Engineer: Which surface does the binder cover on this response regulator receiver domain? Here are the sequences.

Target: MKVWAATRDSQVIDLLNTAIRMRWPNSGSLIVPDISDQEAPSQIKGCDLAIVDTCLDIVDANEIIHQIRRDSEVPVLALSNSKGDQGVTARALANGADDYIFKPVEIIELIFHIEAVAGIKHSARG

Starting binder, a 71-residue minibinder: QRLRDFDYEAFAEDPDLRDELEEFFDRGRDGFYELRDSDPGYYDEEGYERMRRFLRKIDDEFFDLVRRRLQ

Predicted structure:
């Protein structure tokens, strides 16, 4: 399992690294705290999952999700700060996110969403 | 709650516990797919709350399993 994660949230980074090492010892993550949509297509190559933190004010998470969906079939899991932020969640889904989780995230919830989302078949769409 | 207090590396190095966890995740994943695929309201508030309750139940079962194995 190889996970690409666009986030600067240190709690998310620690949780993700712990979760994937616990569940998949041979897995790794690419943490991208300095998010650039210019680099996302090449960075995601070979990854099984993309995680996009929508709580970042300095970058447009929806633009990153849209770019990933346009240039890749990699599943996208969005992280959001609050259920009451329905506009952010709706825009993430409209731009191609496959699912979302609200912070604070528990480790089993994260593992489970990763497994379920990565199991979505985004093979070539006819 | 305090995920940093849990030694996930020691947990991951226990092969018996990993085997139980794998079976646990297999069953839970099937339930997650069933809820997501069969629930017409999955992406609305009520659907999210049903999924969150399911996942919270899975979290509780996980920590109960870990507690039994480490004691």
């Amino acid at each position: 399992m190889k996970v690409w994660a666009a986030t600067r949230d240190s709690q998310v980074i620690d949780l993700l690294n712990t979760a994937i090492r616990m569940r998949w010892p041979n897995s790794g993550s690419l943490i991208v705290p300095d998010i650039s949509d210019q680099e996302a297509p090449s960075q995601i190559k070979g990854c099984d999952l993309a995680i996009v933190d929508t709580c970042l004010d300095i970058v447009d998470a929806n633009e990153i999700i849209h770019q990933i969906r346009r240039d890749s079939e990699v599943p996208v899991l969005a992280l959001s700060n609050s259920k009451g932020d329905q506009g952010v969640t709706a825009r993430a889904l409209a731009n191609g996110a496959d699912d979302y989780i609200f912070k604070p995230v528990e480790i089993i919830e994260l593992i489970f969403h990763i497994e379920a989302v990565a199991g979505i078949k985004h093979s070539a769409r006819g | 709650q305090r995920l940093r207090d849990f030694d996930y590396e020691a947990f991951a190095e226990d092969p018996d516990l990993r085997d139980e966890l794998e079976e646990f995740f297999d069953r839970g994943r099937d339930g997650f797919y069933e809820l997501r695929d069969s629930d017409p309201g999955y992406y609305d508030e009520e659907g999210y709350e049903r999924m969150r309750r399911f996942l919270r139940k899975i979290d509780d079962e996980f920590f109960d399993l870990v507690r039994r194995r480490l004691q």

Analyst: It covers two target helices, one bearing M22 and R23, the other I108 and F112, and reaches the strand carrying Y100 and F102. The structures and every change in binding are computed, with no measurement to confirm them.

Engineer: With F25K and G28W together, both in binder helix 2, does the binder become less sticky?

Analyst: Yes, it is predicted to be less sticky. F25 lies against the target's R23, I108, I111 and F112, while G28 only grazes F112. The variant has no reliable pose. Burying a charge or crowding in a tryptophan could each be costly.

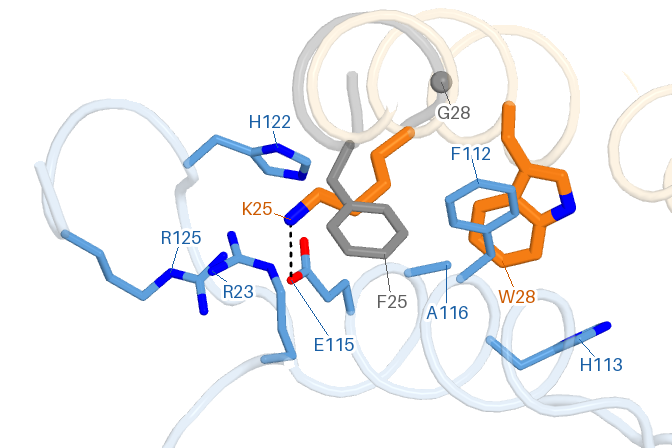
F25K and G28W near target R23 and F112, with old side chains gray, new ones orange and target residues blue. In every panel, a dashed line is a polar contact in that particular model; the discussion ignores those that don't recur across predictions.

Engineer: Does E9K, in helix 1, bind better or worse than the running best?

Analyst: Neither; predicted binding is about equal. E9 hardly reaches the target's R21, and K9 makes no lasting contact, so the charge here probably matters little. The starting design stays.

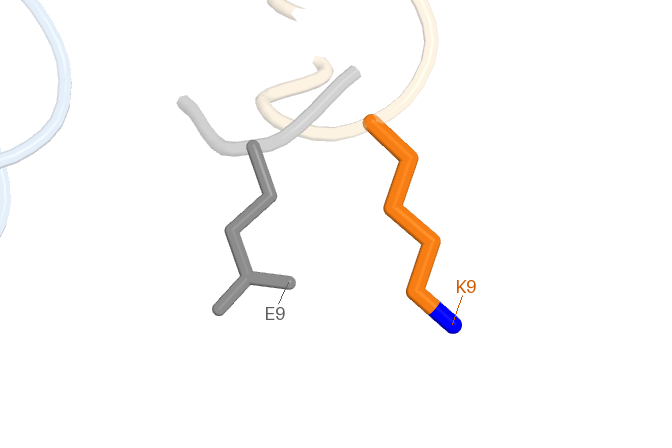
E9K, with no target residue close enough to draw.

Engineer: How does binding shift, if at all, with F32Y in helix 2?

Analyst: It shows no real shift in the prediction. F32 rests on the target's F112, H113 and A116. Tyrosine keeps F112 and H113 and hydrogen-bonds to the latter, but loses A116, perhaps an even trade. F32 stays.

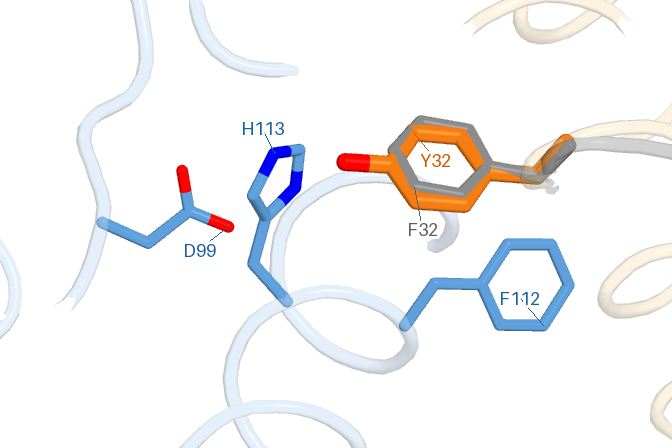
F32Y beside target D99, F112 and H113.

Engineer: If G28M were the only difference, would binding remain the same?

Analyst: Yes, it is expected to stay about the same. Glycine just brushes the target's F112, and the methionine variant's pose is too uncertain to explain the result. G28 stays.

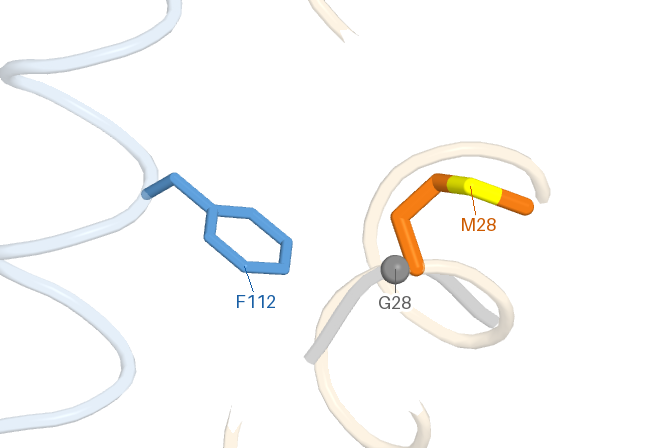
G28M beside target F112.

Engineer: Does E49A, in helix 3, make the binder less sticky?

Analyst: No, it is modelled as about equally sticky. Alanine cannot form E49's salt bridge to the target's K83, which suggests the bridge is worth little, though this pose is also uncertain. E49 stays.

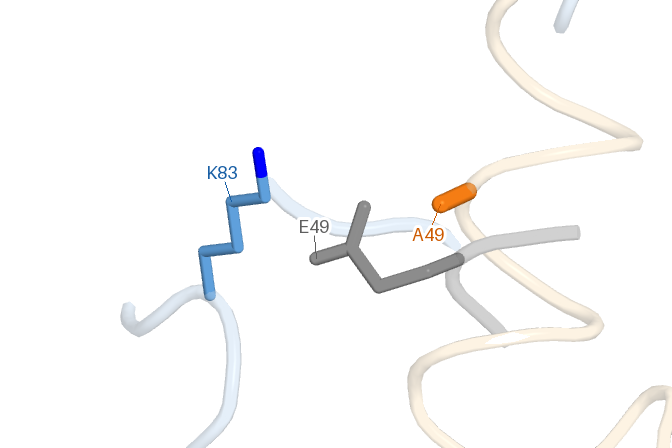
E49A beside target K83.

Engineer: Is binding better or worse with L55A, in helix 3?

Analyst: Neither, by prediction. Leucine touches the target's E109 and F112, and alanine only E109. The binder's I58 picks up F112, possibly compensating, while its F25 loses I108. The starting design remains the running best.

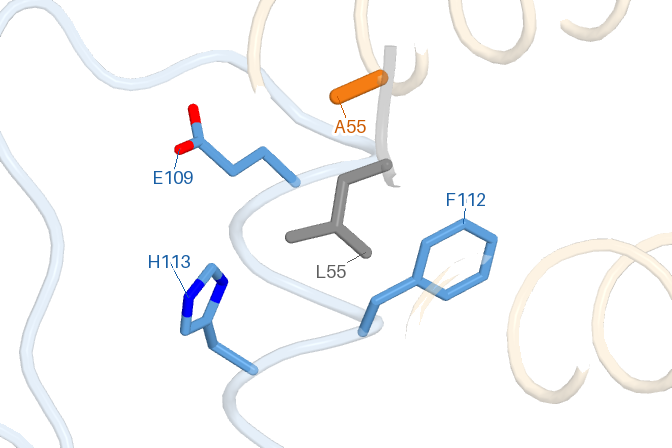
L55A near target E109, F112 and H113.

Engineer: Which way, if any, does F25L move binding?

Analyst: Predicted binding moves up. Leucine keeps the target's R23, I108 and I111 and gives up F112. The binder's L21 gains M22, while its F62 loses I108. A smaller aliphatic side chain may fit this hydrophobic patch more comfortably than a rigid ring. This becomes the running best.

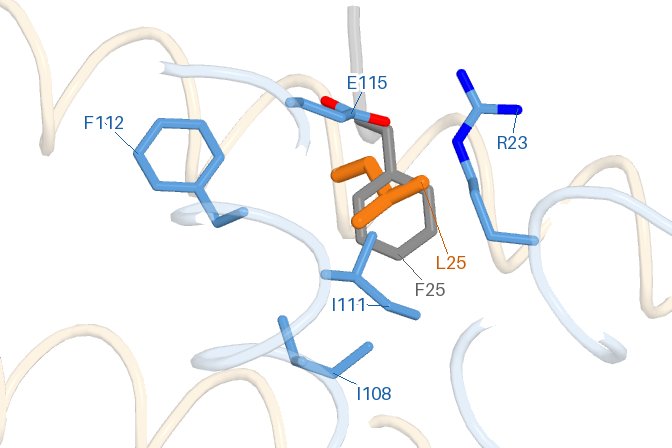
F25L among target R23, I108, I111 and F112.

Engineer: Would binding hold steady with Y43M, in the loop before helix 3?

Analyst: Yes, computed binding is about level. Methionine still lies against the target's Y100, though the backbone hydrogen bond to it disappears. The tyrosine ring seems dispensable, but the edit is not kept.

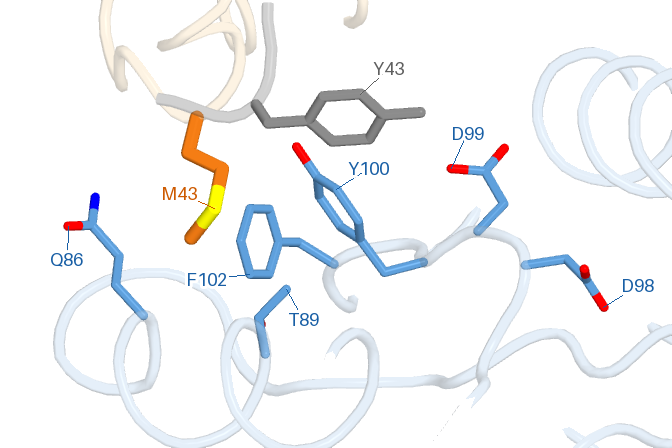
Y43M near target Y100 and F102.

Engineer: Do L21K in helix 2 and R56K in helix 3 together make it less sticky?

Analyst: Yes, far less sticky in the prediction. L21 sits against the target's M22, R56 scarcely meets E106, and the variant has no dependable pose. A charge against methionine is the likelier problem, but the edits are not separated. Both are dropped.

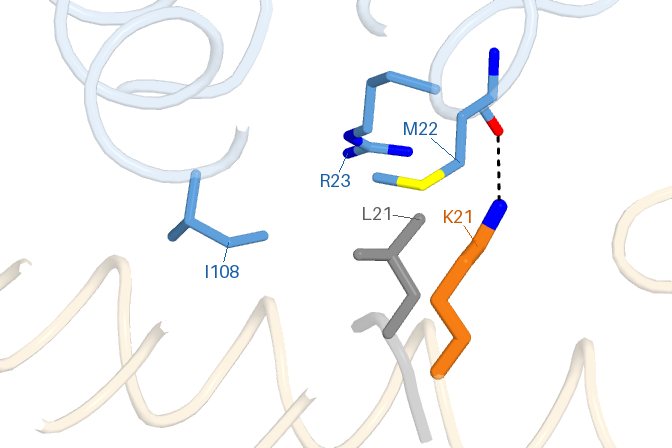
L21K near target M22, R23 and I108.

Engineer: Does L25I bind better or worse than the running best?

Analyst: Far better, as predicted binding goes. Isoleucine meets the same target residues, R23, I108 and I111, but the pose shifts. The binder's Y8 trades M22 and a hydrogen bond to R21's backbone for packing and a hydrogen bond with T18. Its Y43 gains F102, and its R29 loses a salt bridge to E115. Branching nearer the backbone may reseat the helix favorably. I25 is carried forward.

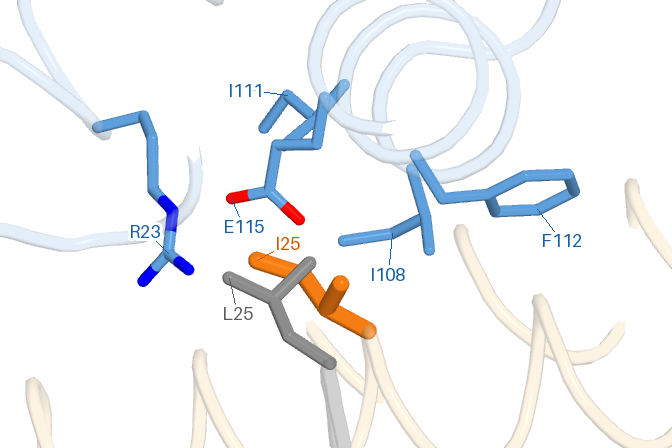
L25I among target R23, I108, I111 and F112.

Engineer: How does binding respond to Y8N in helix 1 plus D59Q in helix 3?

Analyst: It is predicted to drop sharply. N8 keeps the target's R21 but loses T18. D59, despite the nearby negative E106, hydrogen-bonds to the backbone of I107 and I108, as suits an aspartate capping the start of a helix. Q59 bonds to E106 and I107 but loses I108. Either loss could be responsible, and neither edit is kept.

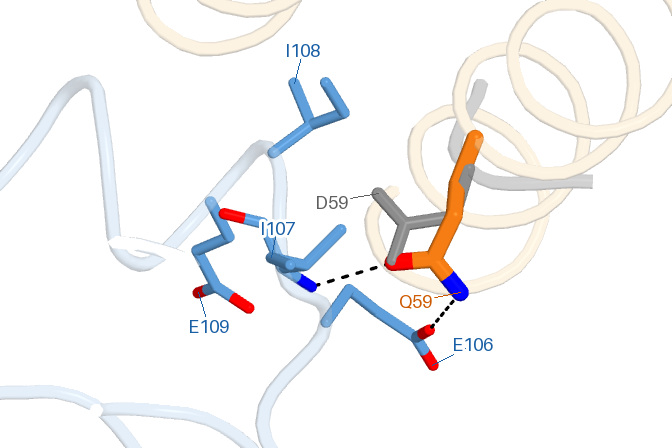
D59Q beside target E106, I107, I108 and E109.

Engineer: If L55A were the only change to the current running best, would binding stay the same?

Analyst: Yes, roughly so in the model. Alanine keeps the target's E109 and F112 and loses E106, while the binder's Y8 moves from T18 to M22. Leucine's bulk appears unnecessary, though the running best is unchanged.

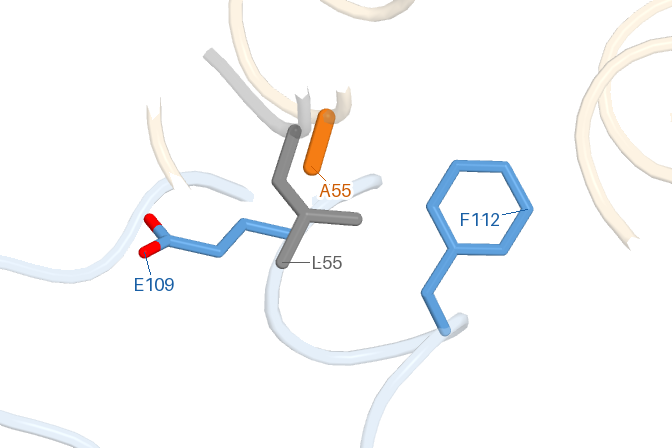
L55A beside target E109 and F112.

Engineer: With F32V, does the binder become less sticky?

Analyst: Yes, its predicted grip weakens. Valine keeps the target's F112 but no longer reaches H113, the pose shifts, and the binder's I25 loses I108. Since tyrosine is tolerated, this site probably needs a ring's reach. F32 stays.

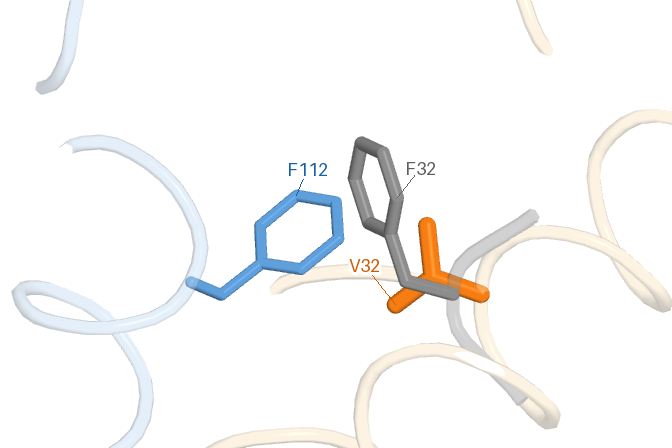
F32V beside target F112.

Engineer: Do E45I and L55Q, both in helix 3, leave binding better or worse?

Analyst: Better, in the prediction. E45 touches the target's K83, whereas I45 has no persistent partner. Q55 keeps leucine's contacts with E106, E109 and F112, and the binder's F62 regains I108 as its Y43 loses Y100. An amide may suit the neighboring glutamates, but neither edit can take the credit alone. Both enter the running best.

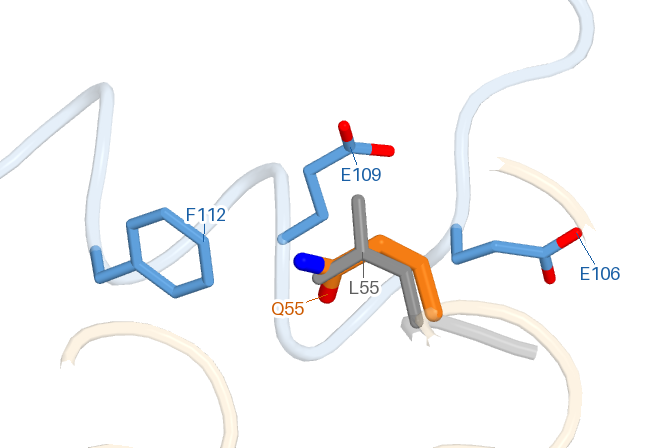
L55Q beside target E106, E109 and F112.

Engineer: How does binding shift, if at all, with F24L in helix 2 and Q55L?

Analyst: It is computed to shift far downward. F24 only skims the target's I108, L24 makes no steady contact, and L55 loses E106. The pose moves, bringing the binder's R29 off F112 and near the like-charged R23. F24 might support the binder's own fold, but the reversal at 55 confounds that reading. Both are dropped.

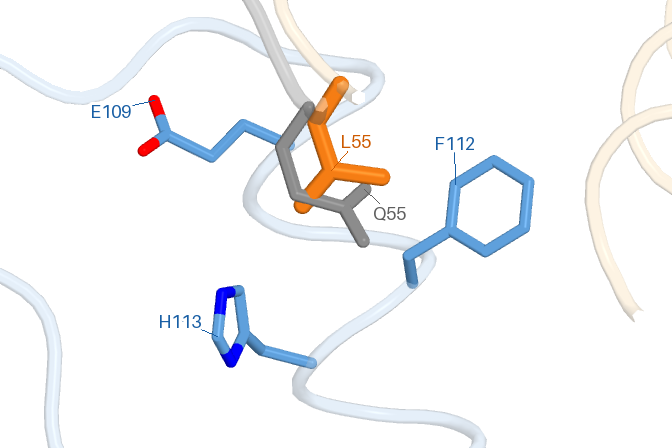
Q55L near target E109, F112 and H113.

Engineer: With only R52K, in helix 3, would binding remain the same?

Analyst: Yes, predicted binding is much the same. Lysine preserves the salt bridge to the target's E109 and the hydrogen bond to P104's backbone, and adds packing and a backbone hydrogen bond at F102. Either positive side chain seems to serve, and R52 stays.

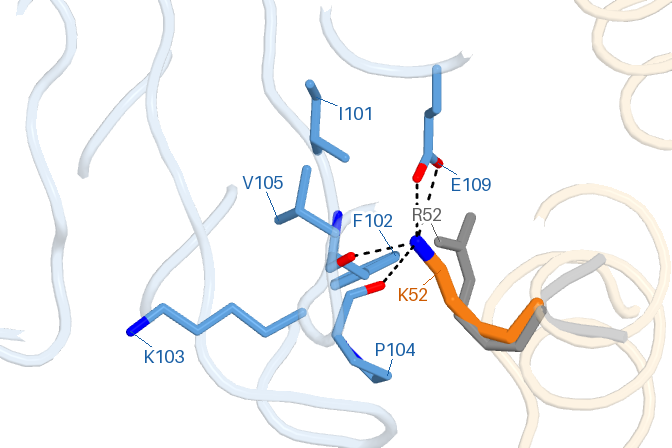
R52K near target F102, P104 and E109.

Engineer: Which design comes out best overall?

Analyst: The one carrying F25I, E45I and L55Q, predicted to bind far better than the start, with a confidently modelled interface.

Its sequence: QRLRDFDYEAFAEDPDLRDELEEFIDRGRDGFYELRDSDPGYYDIEGYERMRRFQRKIDDEFFDLVRRRLQ

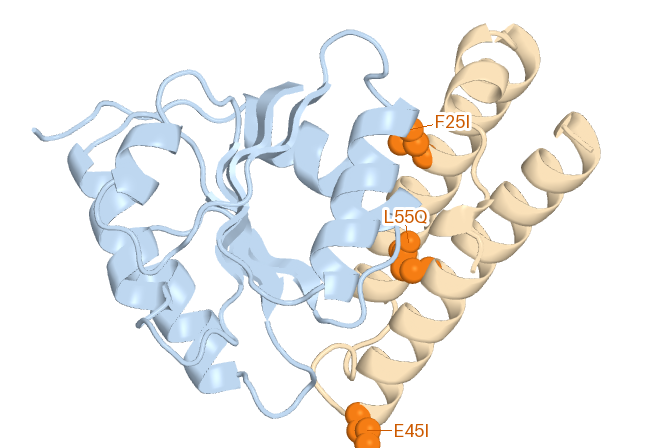
The final complex, target pale blue and binder pale orange, with side chains that differ from the start as orange spheres.

Engineer: So what does this target want from a binder?

Analyst: The predictions favor hydrophobic cover over the target's M22, I107, I108, I111 and F112. The clearest preference is at binder position 25, where isoleucine beats leucine and leucine beats phenylalanine. Position 32 favors an aromatic ring spanning the target's F112 and H113. The binder's L21, F62 and F63 cover M22.

Around that core, the modelled interface uses the binder's Y8 against T18, its D59 against the backbone of I107 and I108, and a positive residue at 52 facing E109. Binder position 55 needs little bulk, and glutamine there is favored together with I45. Positions 9, 43 and 49 look tolerant.

The predictions argue against valine at 32. They also caution against lysine at 21 or 25, tryptophan at 28, and replacing Y8, F24 or D59, although each of those warnings rests on paired edits.